The target is an excinuclease ATPase subunit from Campylobacterales, with this sequence: MKKLVLAIFIAFGFTNLSAKDKILYLPISDVLNSKEAKEALDPNIKLSFGSGTKANIIAKNLQANKKTNSVNKSDEEACKWVLLSALKTFQDRAVKEGGTKVVNLTGYFKKQPYDSKDKFQCAVGSIMAGVTLRGDIAK

The starting design was a 90-residue minibinder: DYAAFEIDQELFADYNEDIVDLVRKIVEEGIFDEDVRYQVEEKISDIKNFMKILKEGAEKATGERKEFRWEQYDILSGALKFFQEALKNN

Predicted starting complex, target first:
Amino acid sequence: MKKLVLAIFIAFGFTNLSAKDKILYLPISDVLNSKEAKEALDPNIKLSFGSGTKANIIAKNLQANKKTNSVNKSDEEACKWVLLSALKTFQDRAVKEGGTKVVNLTGYFKKQPYDSKDKFQCAVGSIMAGVTLRGDIAK
Amino acid sequence: DYAAFEIDQELFADYNEDIVDLVRKIVEEGIFDEDVRYQVEEKISDIKNFMKILKEGAEKATGERKEFRWEQYDILSGALKFFQEALKNN
Repeated sequence: MKKLVLAIFIAFGFTNLSAKDKILYLPISDVLNSKEAKEALDPNIKLSFGSGTKANIIAKNLQANKKTNSVNKSDEEACKWVLLSALKTFQDRAVKEGGTKVVNLTGYFKKQPYDSKDKFQCAVGSIMAGVTLRGDIAK
Repeated sequence: DYAAFEIDQELFADYNEDIVDLVRKIVEEGIFDEDVRYQVEEKISDIKNFMKILKEGAEKATGERKEFRWEQYDILSGALKFFQEALKNN
């Protein structure tokens, strides 16, 4: 293979690789304080991120693994919607279980724990953005 | 662009694994309780949305990205049929 052809292919290919391939760590508060959160989330079901929350746990180690469309929207917007989708899934499950709280919300993307009280992980591709959360239902 | 394509491949692989896990619970474990029913209904809704996006994108894409979108579309189509039938039979 000619060195010039390989060099051109590598240089051209690599300049196109980074556009939407990232794991973001975004402020939870920006999503929870948004207009969209106020419209989408149940205000009667409290949400608490981070491990170590003391509560009367009634269902443990639940998971929401949500994906959303990332086409024609910013990374932050896609990540906001997919986090809201995951949180709503937990809130619906809390209502179903007879709970009033979702606690110990932590990230679990690719089975890797991410324990934060103020940030969430979001993976963004060209078609799909994803958030994986684990959490507990409490009273 | 290639990096974004790689992330899409990873996210859909993870999504397909969740589908397989739910199918295994229904078929191999024989479980179709209220929790499984809720997950099946959620999957049907999500799958329909992603099939639309995959098809629309595949019609505009070329090469490897087109092939991936159609392949993933076909996988989700099979899963959709399975979950719809599971709801009818339970």

The binder's first helix lay against the target's G125–I127 loop and a hydrophobic patch of F109, A123 and M128. Its second helix reached target K66, K67, N69 and R93. All structures and outcomes here are model predictions, and experiments might show something different.

## Candidate 1

The substitutions were A4Y, L11Y and D18Q. Binder A4 had rested against the target loop and L11 on the hydrophobic patch, while D18 grazed target N65. The candidate scored far below the start, with no reliable pose. One or both tyrosines may have been too bulky.

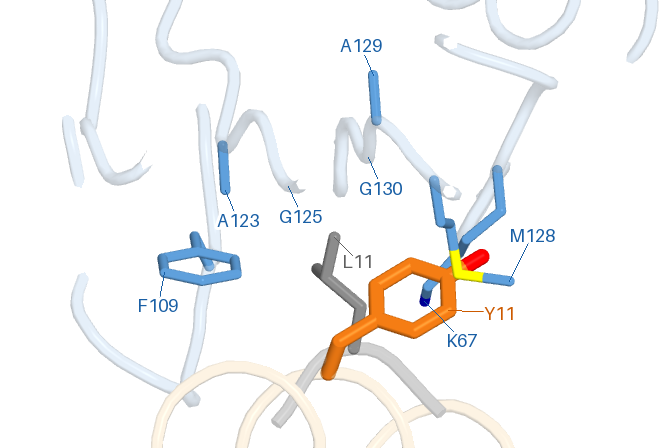
L11Y overlaid on the earlier pose near target F109, A123 and M128, with the old side chain gray, the new one orange and target residues blue. Only one of the repeated predictions is pictured each time, with dashes for its possible hydrogen bonds; a bond that most other predictions lack is treated as absent in the text.

## Candidate 2

D8M and D14A removed two aspartates. D8 had hydrogen-bonded to the target backbone at S126–M128, and D14 had engaged target N65 and K67. Predicted binding was far worse. The model could not place the binder reliably, plausibly because neither new side chain can make those polar bonds.

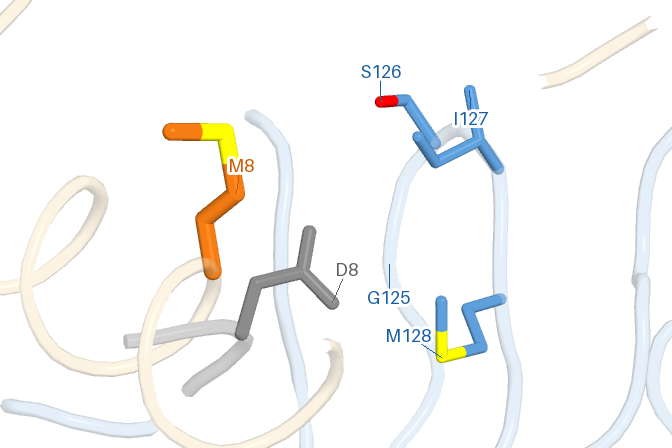
D8M beside target G125–M128.

## Candidate 3

I7M changed a residue touching target D21, V124 and G125, and E10W replaced a salt bridge partner of target K110. The pair was predicted to bind far better and became the reference, the design that subsequent candidates built on.

In a shifted pose, M7 kept target V124 and G125 and reached K22, F109 and A123, while W10 lay against target K110. Flexible methionine may fit the patch more fully, and tryptophan can cover a lysine's hydrocarbon stem, but neither was tested alone.

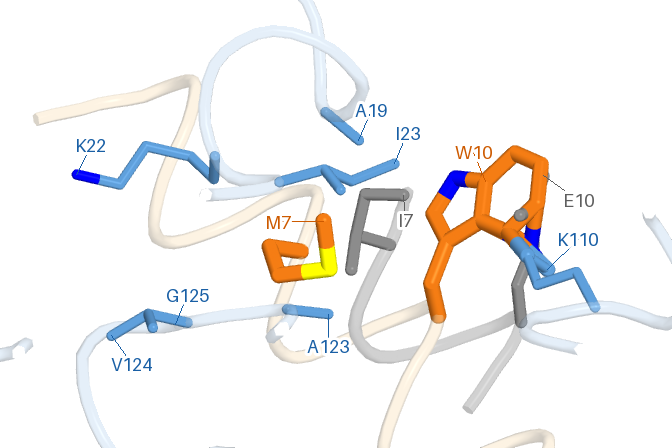
I7M and E10W with target K22, K110, A123 and V124.

## Candidate 4

I53Y and R69G altered residues touching target N69 and I127, respectively. This candidate scored above the reference and replaced it. Y53 contacted target T68 and N69, G69 only brushed I127, and the pose moved, giving binder A4 a backbone hydrogen bond to target S126. Either substitution could have allowed that closer seating.

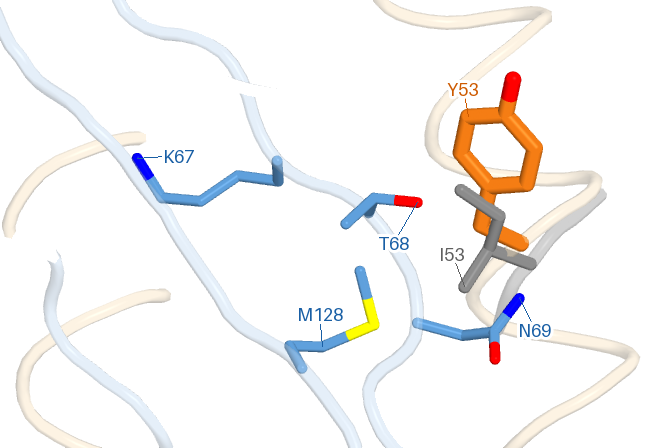
I53Y near target T68 and N69, with the old binder overlaid on the new pose.

## Candidate 5

Next came A3M, Y15S and Y38E. A3 had contacted target S18 and K22, Y15 target N65 and K67, and Y38 target R93 and K96. By the model, binding became far less likely. No dependable pose emerged, so crowding at position 3 and lost aromatic packing are only possible explanations.

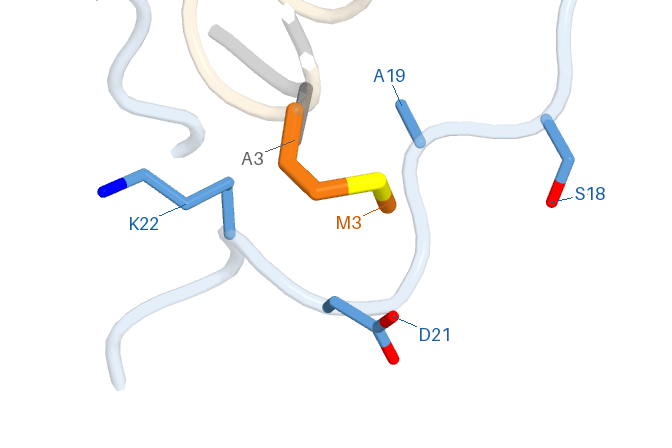
A3M beside target S18 and K22.

## Candidate 6

L11I reshaped the leucine on the hydrophobic patch, and Y38S removed the ring lying against target R93 and K96. Together they were predicted to be neutral, and the reference stayed. I11 kept most of leucine's contacts and S38 hydrogen-bonded to target K96, perhaps offsetting the lost packing.

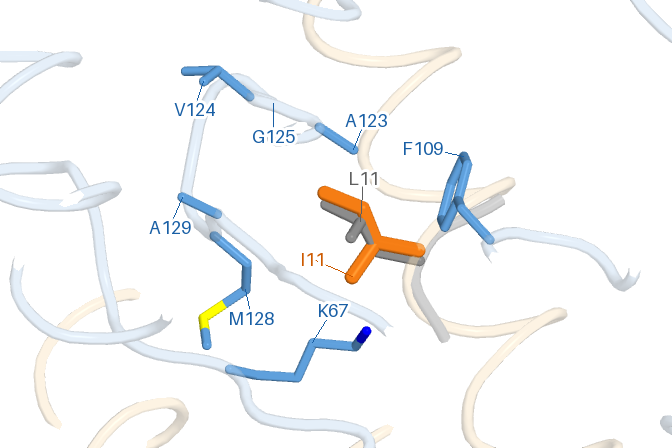
L11I among target F109, A123 and M128.

## Candidate 7

A4G, E6K and D18L changed the alanine against the target loop, a glutamate on target A19, and an aspartate hydrogen-bonded to target Q63 and N65. The set was predicted to be strongly deleterious. G4 kept its backbone bond but lost its packing, K6 left A19, and L18 touched both partners without hydrogen bonding. Any of these losses could have mattered.

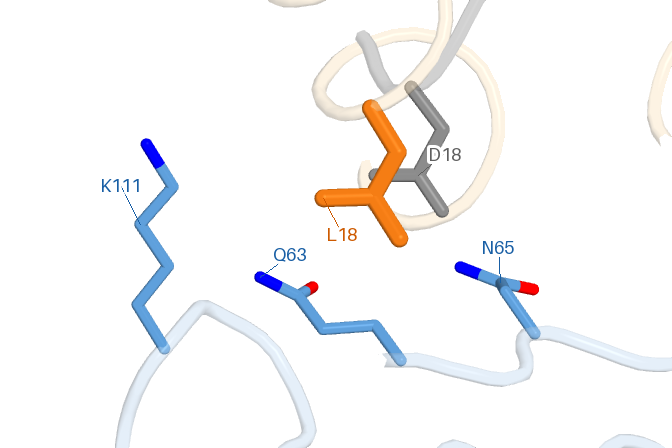
D18L near target Q63, N65 and K111.

## Candidate 8

This candidate combined Y2E, Y15F and Y53I. Y2 had no stable contact, Y15 lay on target N65 and K67, and Y53 on target T68 and N69. It was predicted to bind better and became the reference.

F15 kept the N65 contact, while the restored I53 spanned target K67–N69, I127 and M128. Binder N49 also gained a hydrogen bond to the target K67 backbone. Isoleucine's wider contact may have helped, and the result suggests that candidate 4's gain need not have come from its tyrosine.

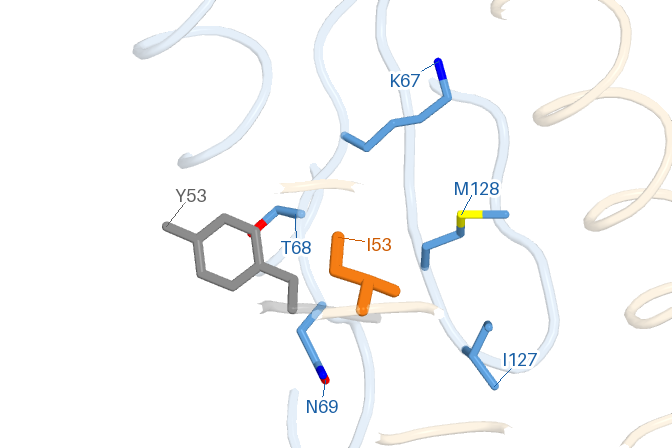
Y53I with target K67–N69, I127 and M128.

## Candidate 9

F15Y, E42Y and N49Y put tyrosines where the binder had touched target N65, formed a salt bridge with K66 and bonded to the K67 backbone. The result scored far below the reference. The pose shifted, with Y15 on target K67 and M128, Y49 bonded to N69, and Y42 scarcely reaching K66. Losing the charge pair and backbone bond probably outweighed the new contacts.

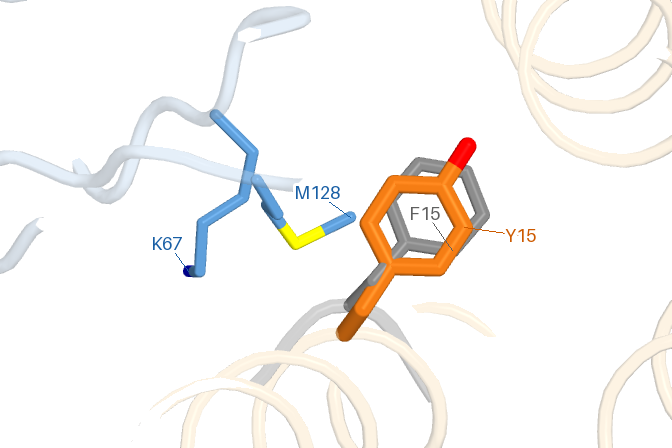
F15Y near target K67 and M128, with the old binder overlaid on the new pose.

## Candidate 10

I53A shortened the residue bridging target K67–N69 and I127–M128, and L54H changed a neighbor that grazed I127. The model rated binding far less likely. In an altered pose, H54 met target I127, but A53 only skimmed N69, suggesting that alanine was too small to fill the space.

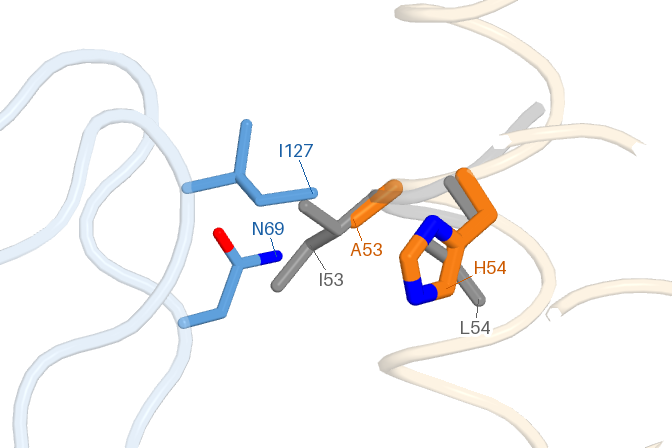
I53A and L54H near target N69 and I127, with the old binder overlaid on the new pose.

## Candidate 11

L11V trimmed the leucine on the hydrophobic patch, and E17W replaced a glutamate against target K111. The pair was predicted to bind far worse. V11 lost target A123 and G130, while W17 touched target F9, F12, K110 and K111. Valine may be too short where isoleucine sufficed, although the tryptophan could also be responsible.

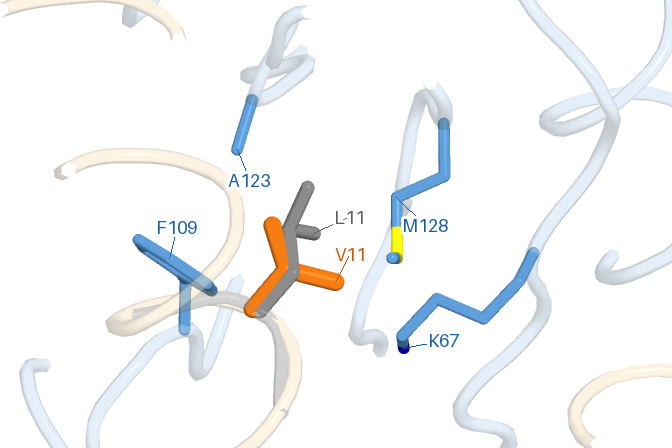
L11V near target F109, A123 and M128, with the old binder overlaid on the new pose.

## Candidate 12

E6M, D14L and N49Y came together. E6 had touched target A19, D14 had hydrogen-bonded to target N65, T132 and the K110 backbone, and N49 to the target K67 backbone. The predicted effect was strongly deleterious. The binder shifted, leaving M6 on target L17, L14 on K67 and Y49 on N69. Leucine's inability to sustain the aspartate's hydrogen bonds was a likely contributor.

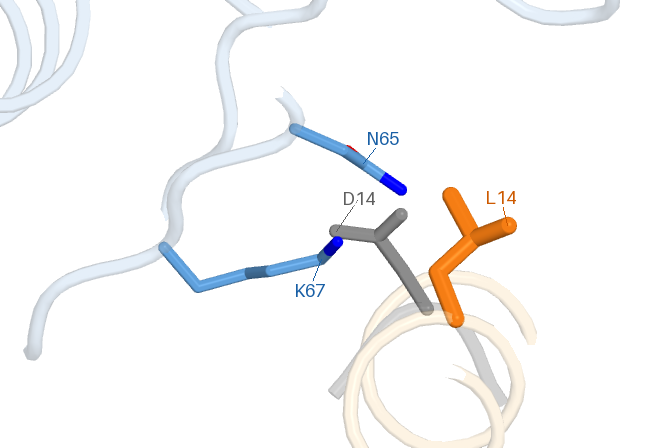
D14L near target N65 and K67, with the old binder overlaid on the new pose.

## Candidate 13

D18Y and D21H replaced binder aspartates, the first hydrogen-bonded to target Q63 and N65, the second paired with target K111. This candidate scored far below the reference. Y18 merely rested on Q63 and H21 found no lasting partner, which suggests that this polar edge favors short, acidic side chains.

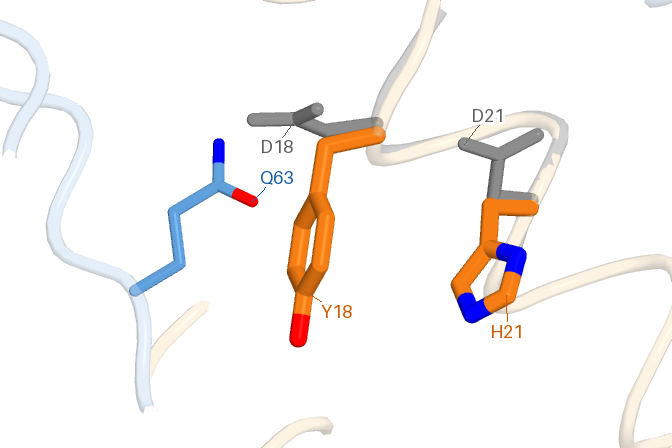
D18Y and D21H with target Q63, the old binder overlaid on the new pose.

## Candidate 14

The substitutions were E6M, D8S and G57I. E6 had touched target A19, D8 had gripped the target loop, and G57 had brushed target I127. Binding was far less likely, by the model. M6 lost contact, and binder D14 lost its bond to target T132. Yet S8 still bonded to the loop and I57 lay against I127, so the contacts only partly explain the drop.

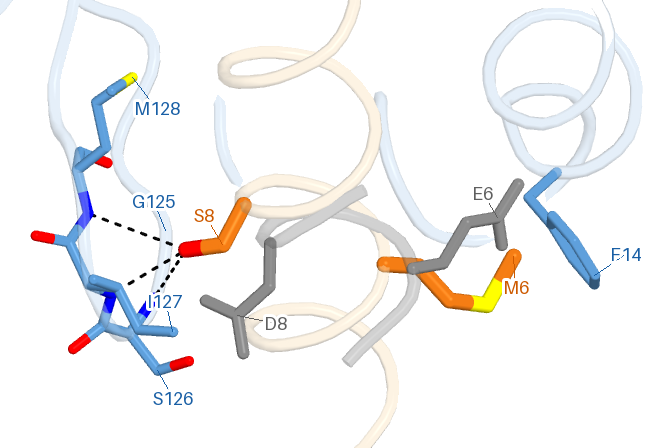
D8S and E6M with target F14 and G125–M128, the old binder overlaid on the new pose.

## Candidate 15

E17K reversed a charge beside target K111, and F50I replaced a ring resting on target K67 and M128. Modelled binding was far worse. K17 sat close to the positively charged K111, and I50 no longer reached M128. Repulsion and lost packing may both have contributed.

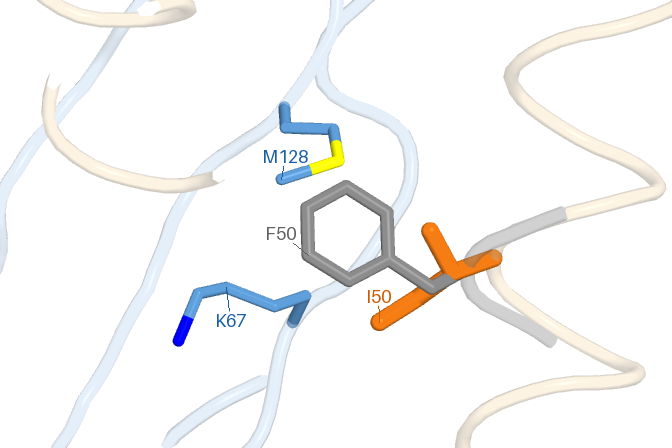
F50I beside target K67 and M128.

## Candidate 16

F5V changed a residue that grazed target S126, and I53M replaced the isoleucine between target K67–N69 and I127–M128. The candidate scored below the reference. V5 remained peripheral, while M53 lost target K67 and I127, hinting that branched isoleucine fitted this spot better.

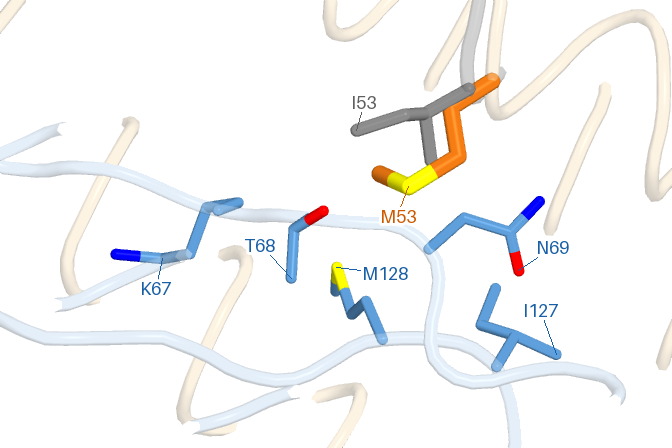
I53M with target K67–N69, I127 and M128.

## What the target wants

Candidate 8 was the best design overall, predicted to bind far better than the start. It carried Y2E, I7M, E10W, Y15F and R69G: DEAAFEMDQWLFADFNEDIVDLVRKIVEEGIFDEDVRYQVEEKISDIKNFMKILKEGAEKATGERKEFGWEQYDILSGALKFFQEALKNN

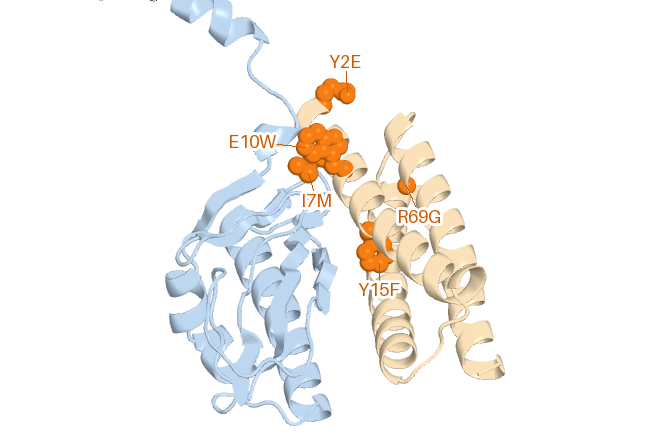
The final complex, with the target pale blue, the binder pale orange and side chains that differ from the start as orange spheres.

Substitutions always came in groups, so preferences at single positions are inferences. On the binder's first helix, the predictions favor methionine at 7 and leucine or isoleucine at 11 against the hydrophobic patch, tryptophan at 10 along target K110, and alanine at 4 beside the loop. Around these, they favor aspartates: D8 for the target loop, D14 for target N65 and T132, and D18 for target Q63 and N65. On the second helix, they favor F50 and I53 covering target K67 and M128.

The site's rim is rich in lysine, and the predictions favor keeping binder E17 and D21 near target K111, and binder E42 near target K66. They argue against placing positive charge beside those lysines, exchanging hydrogen-bonding aspartates for hydrophobic residues, crowding positions 4 and 11, or shrinking the side chains at 11, 50 and 53.